Student: The target is the anti-sigma factor antagonist from Couchioplanes caeruleus, or possibly one domain of it: MTDTEPWAGPSAPPPPASVTVVGTTDALTIAVAGELDAANRVAVHDALHDAIAARSPRHVVIDLAGLSFCDTAGIRVLAGILRQLTVDGTTCHVRKPQPHVARLLRLIPTDAVVVP

The starting antibody Fv is: VH: EVQLQESGPSLVKPSQTLSLTCSVTGDSITSGAWSWIRKFPGNKLEYMGYIIFGDFTEYHPSLKSRISITRDTSKNQHYLQLSSVTTEDTATYYCANLAKNYWGEGTLVTVSA VL: DIVLTQSPATLSVTPGDSVSLSCRASQSVSYRLHWYQQKSHESPRLLIKYASQSASGIPSRFSGSGSGTDFTLSINSVETEDFGMYFCQQSLDFPYTFGGGTKLEIK

The predicted pose of the binder on its target:
């Protein structure tokens, strides 16, 4: 196992999902990849929240092209982030959800635009 | 032009429920966050809570047992109910959408025996 | 709850003076700090959003700076219509909170 962290503690399982931030302070793209479920929901939520909080974006793109699995716990994370963006008045596109994720997204009451 | 206007009683007795209506013209309440904010004597402001799409609400923890924010999208109105009021609930009540910089004119509600 | 502490509580000035109002947060709010003005018998008016961005229609004499925990609203050459209350507000974490206000009054 390649050690990519500053310290080498006991071997940790690889994170099942990753959050990657790309873009400018005005237009922010956040990619969520891997599997989002109850086991990692807090870590993924905190990463998304912190990425948005560190900037003052007018527009956010949440890119789900790499999100291969999302259960009901995972969809609640996305719902909470979309809710925060609504409260902030930040416009949002959700891009490229896989079919099963797109079906779950239809259950979220949101004014975010979902783009295949 | 967007306008928010609060309406309701200006005097409420202790232990009663304070009920206010926010009427919104010029924009739809179906999107965005629609909130109630109050200003106490002495100029302290408190963000009481909000309602968004799907009727999801969040309330200030100190009010959670006594507050209800609801809406009627067909009337383009949202509502505040605050139960079991005391004289400490005397304040000017505003409806607002802070992200859009919409504020109502405010209505003074006095809680007095 | 994130507590916002504004200072001074009252600021007495002559029109034409330049002033700075302080807002300190009990924990970092990043850039999610906003400034409002409220004159007697009026609703609050947004002056500065996200620490330093001027709201639409706000005179250039108003400016904001800071991030994290320490924020400043500056008014260059105070005009008579500027007297009133000034509040900071954070929008990082619910419950969103306001500072206690600074009263800007004529000397």
């Amino acid at each position: 196992m390649t050690d990519t962290e500053p310290w080498a503690g006991p071997s940790a399982p690889p994170p099942p999902a990753s959050v990657t931030v790309v873009g400018t302070t005005d237009a922010l793209t956040i990619a969520v990849a891997g599997e989002l479920d109850a086991a990692n929901r807090v870590a993924v939520h905190d990463a998304l929240h912190d990425a948005i909080a560190a900037r003052s974006p007018r527009h956010v793109v949440i890119d789900l092209a790499g999100l291969s699995f999302c259960d009901t716990a995972g969809i609640r994370v996305l719902a909470g982030i979309l809710r925060q963006l609504t409260v902030d008045g930040t416009t949002c596109h959700v891009r490229k959800p896989q079919p099963h994720v797109a079906r779950l997204l239809r259950l979220i009451p949101t004014d975010a635009v979902v783009v295949p | 032009e967007v306008q928010l206007q609060e309406s309701g009683p200006s005097l409420v007795k202790p232990s009663q429920t304070l009920s206010l209506t926010c009427s919104v013209t010029g924009d739809s309440i179906t999107s965005g966050a629609w909130s109630w904010i109050r200003k106490f004597p002495g100029n302290k402001l408190e963000y009481m809570g909000y309602i968004i799409f799907g009727d999801f609400t969040e309330y200030h923890p100190s009010l959670k047992s006594r507050i209800s924010i609801t809406r009627d999208t067909s009337k383009n109105q949202h509502y505040l109910q605050l139960s079991s009021v005391t004289t400490e609930d005397t304040a000017t009540y505003y409806c607002a959408n802070l992200a859009k910089n919409y504020w109502g004119e405010g209505t003074l509600v006095t809680v007095s025996a | 709850d994130i507590v916002l502490t504004q200072s001074p509580a009252t600021l007495s000035v002559t029109p034409g003076d330049s002033v700075s109002l302080s807002c300190r947060a009990s924990q970092s709010v990043s850039y999610r700090l906003h400034w409002y003005q409220q004159k007697s018998h009026e609703s609050p008016r947004l002056l500065i959003k996200y620490a330093s961005q001027s709201a639409s229609g706000i005179p250039s004499r108003f400016s904001g700076s800071g991030s994290g925990t320490d924020f400043t609203l500056s008014i260059n050459s105070v005009e008579t219509e500027d007297f009133g209350m000034y509040f900071c507000q954070q929008s990082l974490d619910f419950p969103y909170t306001f500072g206690g206000g600074t009263k800007l009054e004529i000397k």

Where do they meet?

Tutor: The site spans the target's helical stretches H49 to R55 and R83 to D88, plus loop residues S56, G89 and P109 to D111. VL lies mainly against the first stretch, while VH covers R83, T86, V87 and the P109 loop. Binder residues carry a VH or VL label, bare residues are the target's, and numbering is sequential along each chain. All structures and binding outcomes here come from computation, not measurement.

Student: In CDR-H3, VH A99 only grazes V87, D88 and G89. What does VH A99H do?

Tutor: The modelled interface deteriorates sharply, and no reliable pose emerges. There may be too little room for a ring here. We keep the starting design.

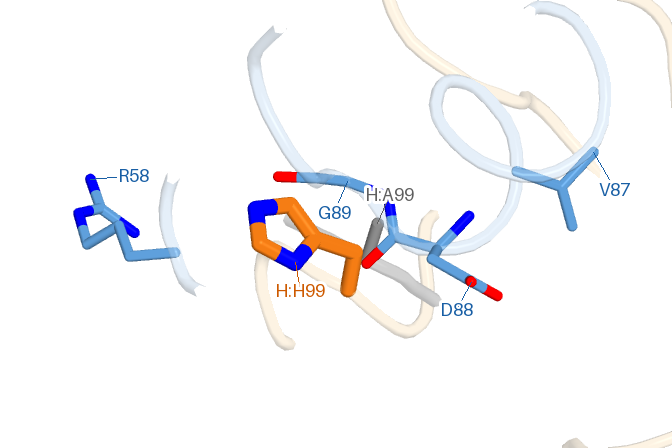
VH A99H beside R58, V87, D88 and G89, with the old side chain gray, the new one orange and target residues blue. In every panel, a dashed line is a polar contact in that particular model; the text counts only contacts that most of the models share.

Student: In CDR-H1, VH S31 brushes D111, VH G32 brushes T86 and D111, and VH A33 rests on V87. What about VH S31P+G32N+A33G?

Tutor: It ranks far lower, without a trustworthy pose. Proline and glycine both alter backbone freedom, so the loop may change shape, but no single substitution can be blamed.

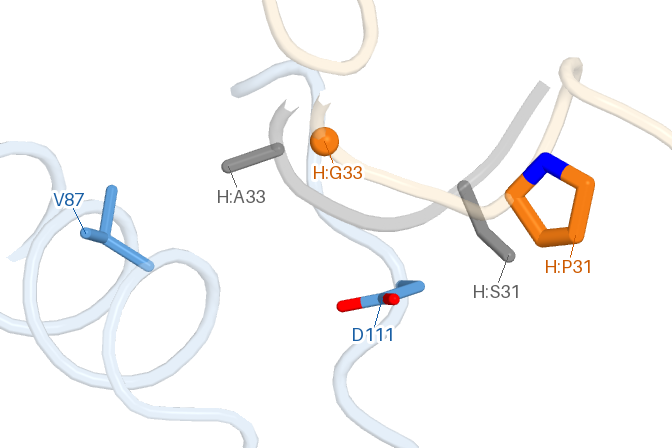
VH A33G and VH S31P, overlaid on the earlier pose, with V87 and D111.

Student: And VH G32S alone, at that glycine near T86 and D111?

Tutor: This is predicted to diminish binding greatly, again leaving the pose uncertain. Since serine is so small, I infer that the position needs glycine's backbone flexibility or its lack of a side chain.

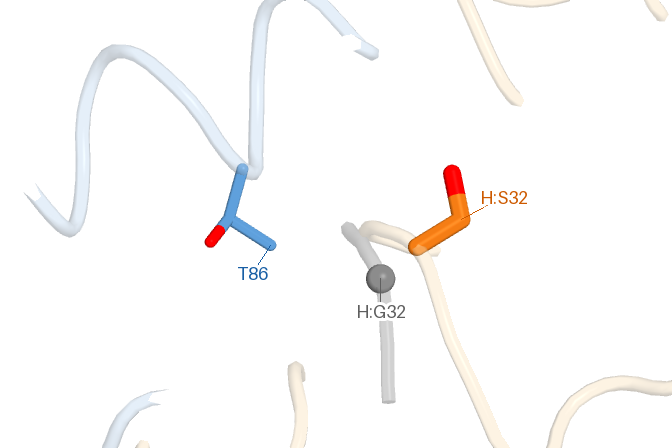
VH G32S next to T86.

Student: VL S30 hydrogen-bonds to the A53 backbone, VL Y31 skims A54, and VL L92 leans on H49. How does VL S30K+Y31M+L92Y fare?

Tutor: The modelled interface improves, making this the best design so far. VL K30 lies against D50 and A53, while VL M31 lightly touches A53 and A54. In CDR-L3, VL Y92 covers H49 and A53, hydrogen-bonds to D50, and bonds to H49 through its backbone. Fuller coverage of this helix probably helps, though the credit belongs to the group.

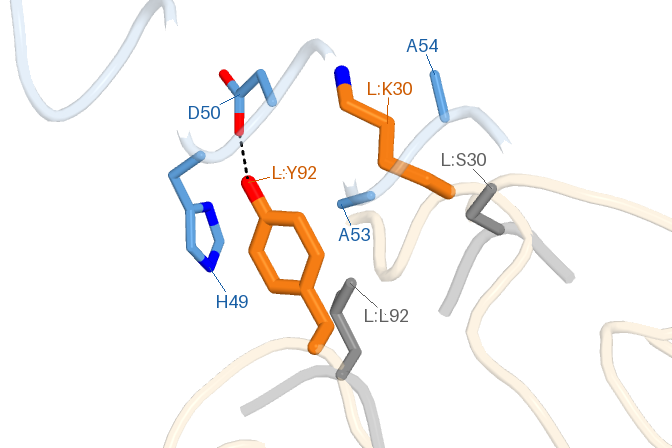
VL L92Y and VL S30K with H49, D50, A53 and A54.

Student: From there, what about VH G32I with VL K30D+M31L? That changes the glycine near D111, the lysine on D50 and A53, and the methionine near A54.

Tutor: It ranks much lower, and its placement is unreliable. Losing the glycine could be enough, given the serine result. An aspartate might also repel D50, but the effects cannot be separated.

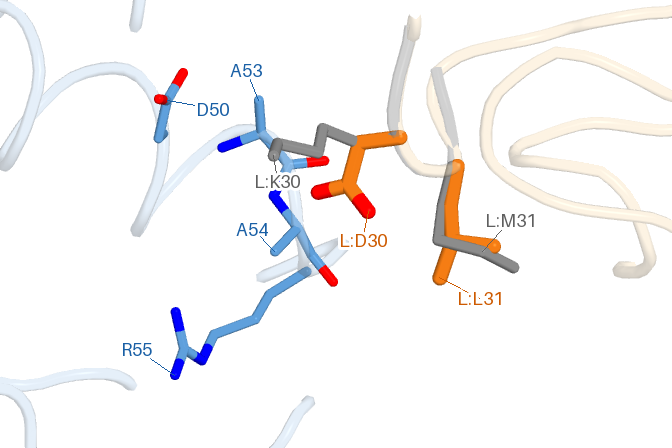
VL K30D and VL M31L, overlaid on the earlier pose, with D50, A53, A54 and R55.

Student: VL R32, in CDR-L1, sits against A53 and forms a salt bridge with D88. What happens with VL R32N?

Tutor: The modelled interface deteriorates. Asparagine still meets A53, but the salt bridge disappears, as does a hydrogen bond from VL Q53 to S56. A short, neutral side chain likely cannot replace arginine opposite D88, so arginine stays.

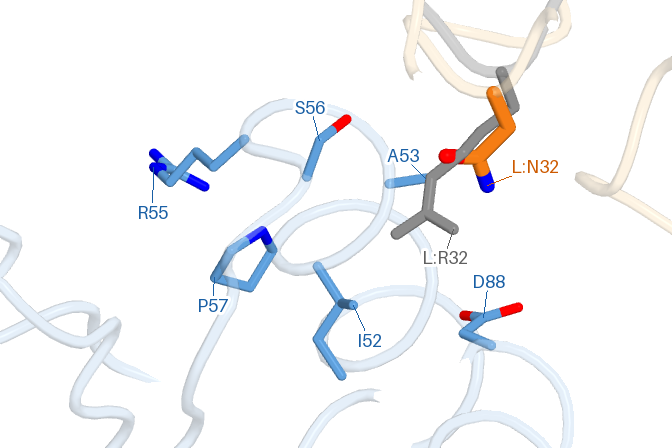
VL R32N among the target's I52, A53, S56 and D88.

Student: In CDR-L2, VL Y50 presses against S56. What does VL Y50P do?

Tutor: It is predicted to boost binding and becomes the best design so far. Proline hardly reaches S56, and the VL Q53 bond to S56 is lost. However, VL R32 now hydrogen-bonds to S56 and nestles against D88, and VL M31 settles onto A54. Removing the bulky ring may let these neighbours fit more closely.

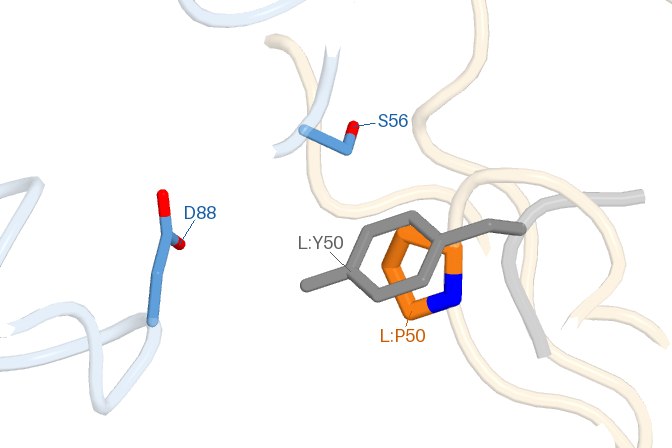
VL Y50P with S56 and D88.

Student: VH S31 makes only glancing contact with D111. What about VH S31T?

Tutor: The ranking is about the same. Threonine touches D111 just as lightly, so its extra methyl seems to add little. Serine stays.

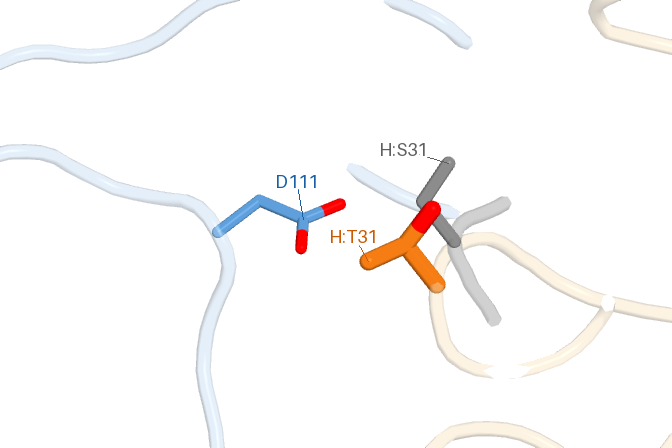
VH S31T near D111.

Student: In CDR-H2, VH F56 lies against R83. How does VH F56H compare?

Tutor: Predicted binding is essentially unchanged. Histidine also rests on R83, suggesting that either flat ring can sit along the arginine. We retain phenylalanine.

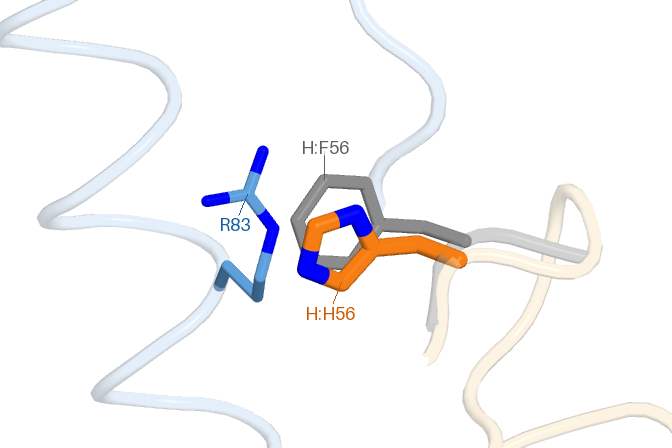
VH F56H beside R83.

Student: VH A33 contacts V87, VH F53 covers P109 and T110, and VL S91 grazes Q84 and D88. What about VH A33L+F53Y with VL S91Y?

Tutor: That design ranks far lower, despite new contacts. VH L33 reaches T86 as well as V87, and VH Y53 stays on P109 and T110. VL Y91 meets V87 and D88, with a backbone hydrogen bond to Q84. Meanwhile VH Y50 loses V87, and VL R32 trades its S56 bond for one to H49. Added bulk around V87 may displace useful contacts.

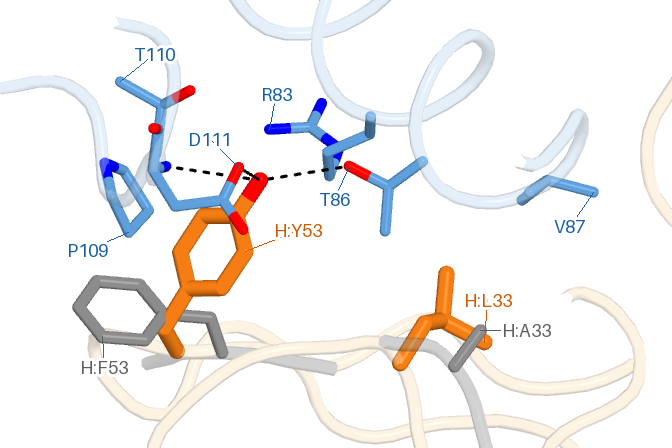
VH F53Y and VH A33L with R83, T86, V87, P109, T110 and D111.

Student: What if only the ring on P109 and T110 changes, through VH F53V?

Tutor: The design ranks higher and is now the best design so far. Valine touches the same residues, so the contacts don't explain the gain. This loop apparently has no need for an aromatic partner.

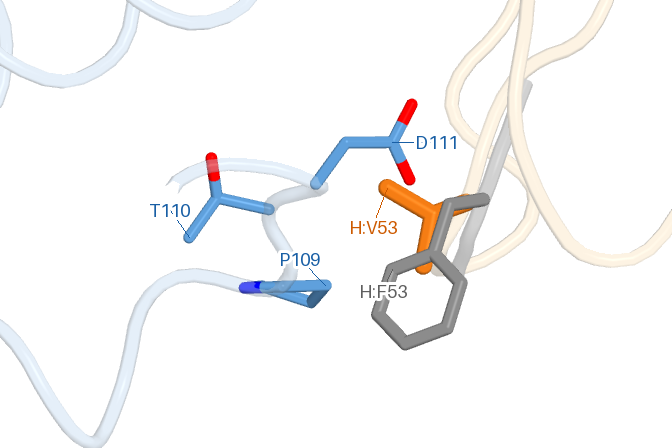
VH F53V against P109, T110 and D111.

Student: Back at the phenylalanine on R83, what does VH F56N do?

Tutor: The modelled interface holds roughly level. Asparagine only skims R83 and P109, but VH Y50 and the VH T57 backbone gain hydrogen bonds to R83. These may offset the lost packing. Phenylalanine remains.

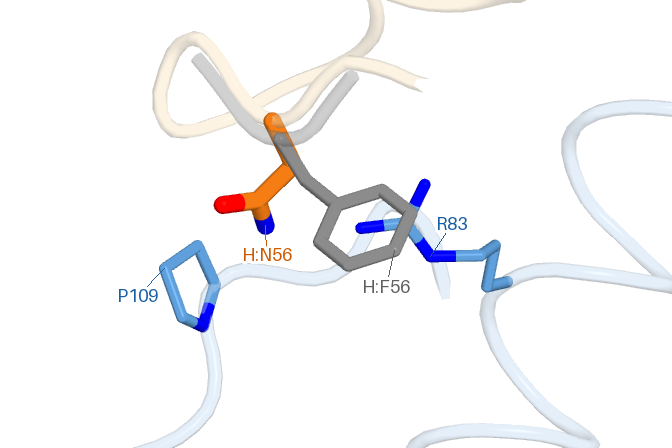
VH F56N with R83 and P109.

Student: VH V53 sits on P109 and T110, VH A99 is close to D88, and VL R32 engages A53, S56 and D88. What about VH V53I+A99L with VL R32K?

Tutor: Together they are predicted to diminish binding substantially. VH I53 keeps the loop contacts, and VH L99 presses on D88. VL K32 preserves the salt bridge and A53 contact but not the S56 bond. A hydrogen bond from the VH G32 backbone to D111 also goes. Crowding at VH 99 would fit the earlier histidine result, though any of these substitutions could contribute.

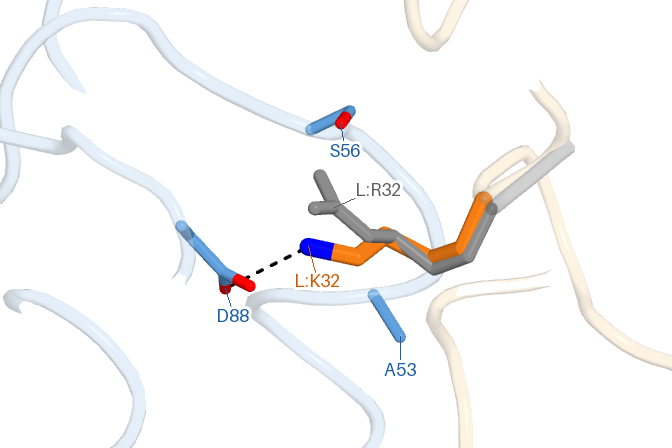
VL R32K with A53, S56 and D88.

Student: VH Y50 rests on V87, VH V53 on P109 and T110, and VL Y92 bonds to H49 and D50. How does VH Y50F+V53G with VL Y92W do?

Tutor: The modelled interface deteriorates markedly. VH F50 still meets V87, but VH G53 scarcely reaches P109. VL W92 covers H49 and A53 without either hydrogen bond, and VL M31 loses its A54 contact and a backbone bond to A53. Both ends of the site seem to loosen.

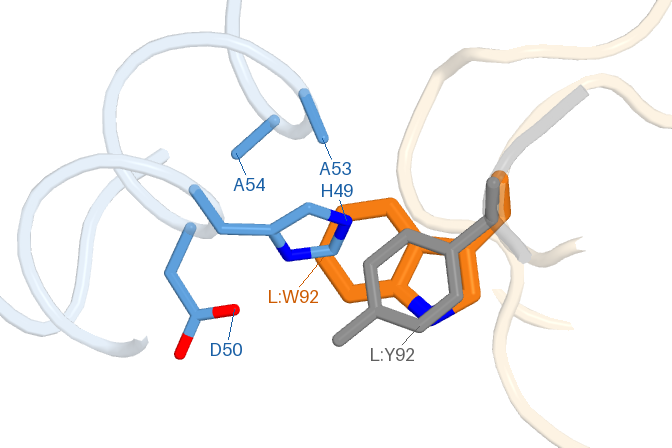
VL Y92W with H49, D50, A53 and A54.

Student: What about VH A33S+G54P with VL Y92F? The alanine touches V87, the glycine brushes P109, and the tyrosine bonds to H49 and D50.

Tutor: The design ranks far lower. VH S33 keeps V87 and VH P54 meets P109, but VH V53 comes off P109 and T110, and VH G32 loses its D111 bond. VL F92 retains the H49 bond but has no hydroxyl for D50. Proline may distort CDR-H2, though its effect isn't isolated.

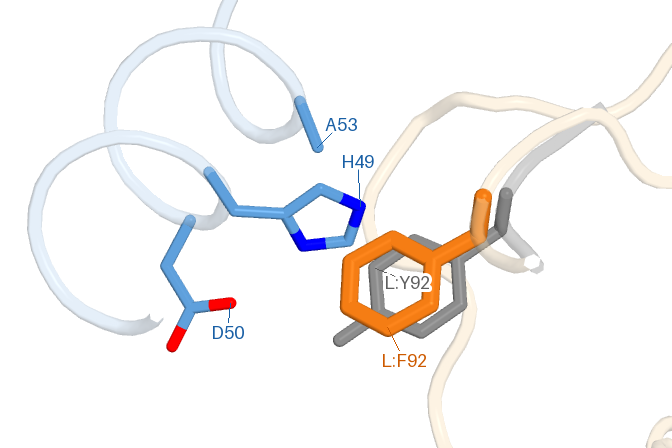
VL Y92F with H49, D50 and A53.

Student: And VH V53K, replacing the valine on P109 and T110?

Tutor: It ranks about level. Lysine keeps both contacts and adds a salt bridge to D111. VL Y96 gains a hydrogen bond to Q84, while VH I52 loses T86. The gains and losses may cancel, and an exposed salt bridge often adds little. Valine stays.

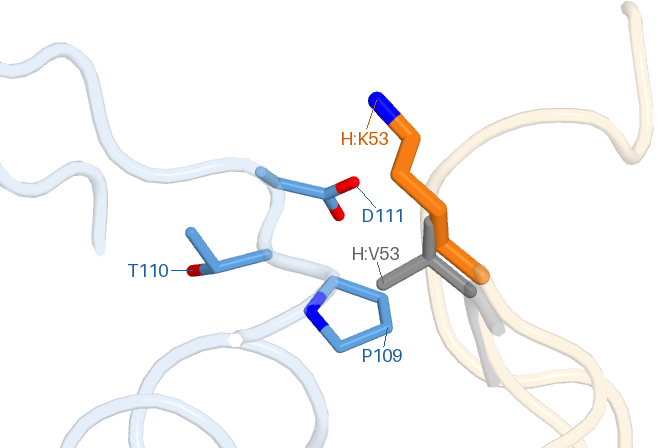
VH V53K with P109, T110 and D111.

Student: VL K30 lies on D50 and A53. What does VL K30H do?

Tutor: Predicted binding hardly moves. Histidine contacts both and also A54, so a full positive charge seems unnecessary here. We keep lysine.

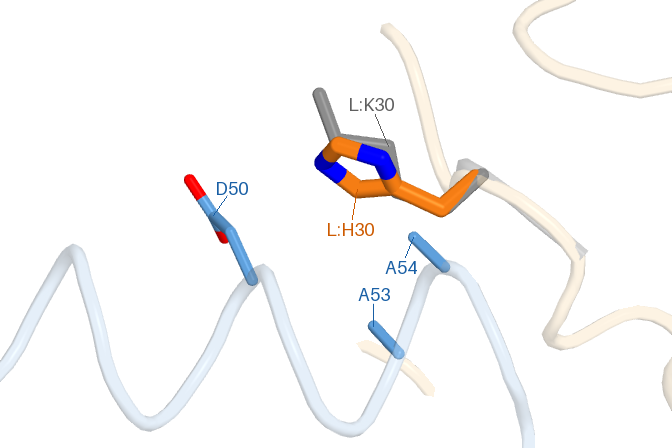
VL K30H with D50, A53 and A54.

Student: Which design comes out best overall?

Tutor: The one carrying VH F53V and VL S30K+Y31M+Y50P+L92Y. It ranks far higher than the start, with a confidently predicted interface: VH: EVQLQESGPSLVKPSQTLSLTCSVTGDSITSGAWSWIRKFPGNKLEYMGYIIVGDFTEYHPSLKSRISITRDTSKNQHYLQLSSVTTEDTATYYCANLAKNYWGEGTLVTVSA VL: DIVLTQSPATLSVTPGDSVSLSCRASQSVKMRLHWYQQKSHESPRLLIKPASQSASGIPSRFSGSGSGTDFTLSINSVETEDFGMYFCQQSYDFPYTFGGGTKLEIK

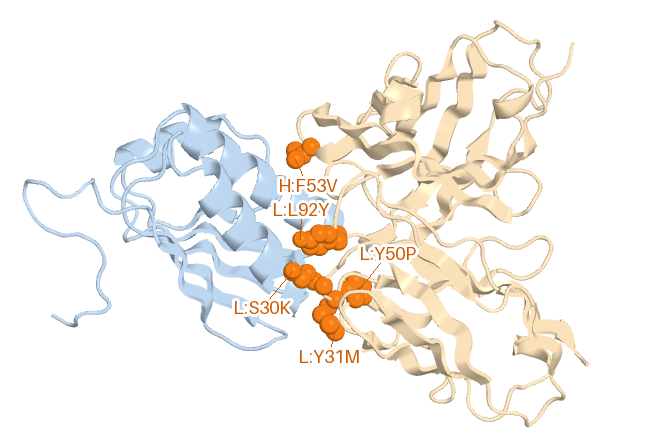
The whole final complex, with the target pale blue, the binder pale orange and side chains that differ from the start as orange spheres.

Student: So what does this target want from a binder?

Tutor: Along the H49 helix, the predictions favor tyrosine at VL 92, covering H49 and A53 and bonding to D50, with lysine or histidine at VL 30 and methionine at VL 31. The case for tyrosine and methionine rests on grouped substitutions. They also favor arginine at VL 32, linking A53, S56 and D88, and proline over tyrosine at VL 50.

V87 sits among VH A33, VH Y50 and VL Y96, while VH I52 covers R83 and T86. Glycine at VH 32 offers its backbone to D111. Valine or lysine at VH 53 suits P109 and T110, and VH 56 accepts phenylalanine, histidine or asparagine opposite R83.

The predictions argue against replacing VH G32, enlarging VH A99 or removing the charge at VL 32. On weaker, grouped evidence, avoid extra bulk around V87, proline at VH 54 and losing the VL Y92 hydroxyl.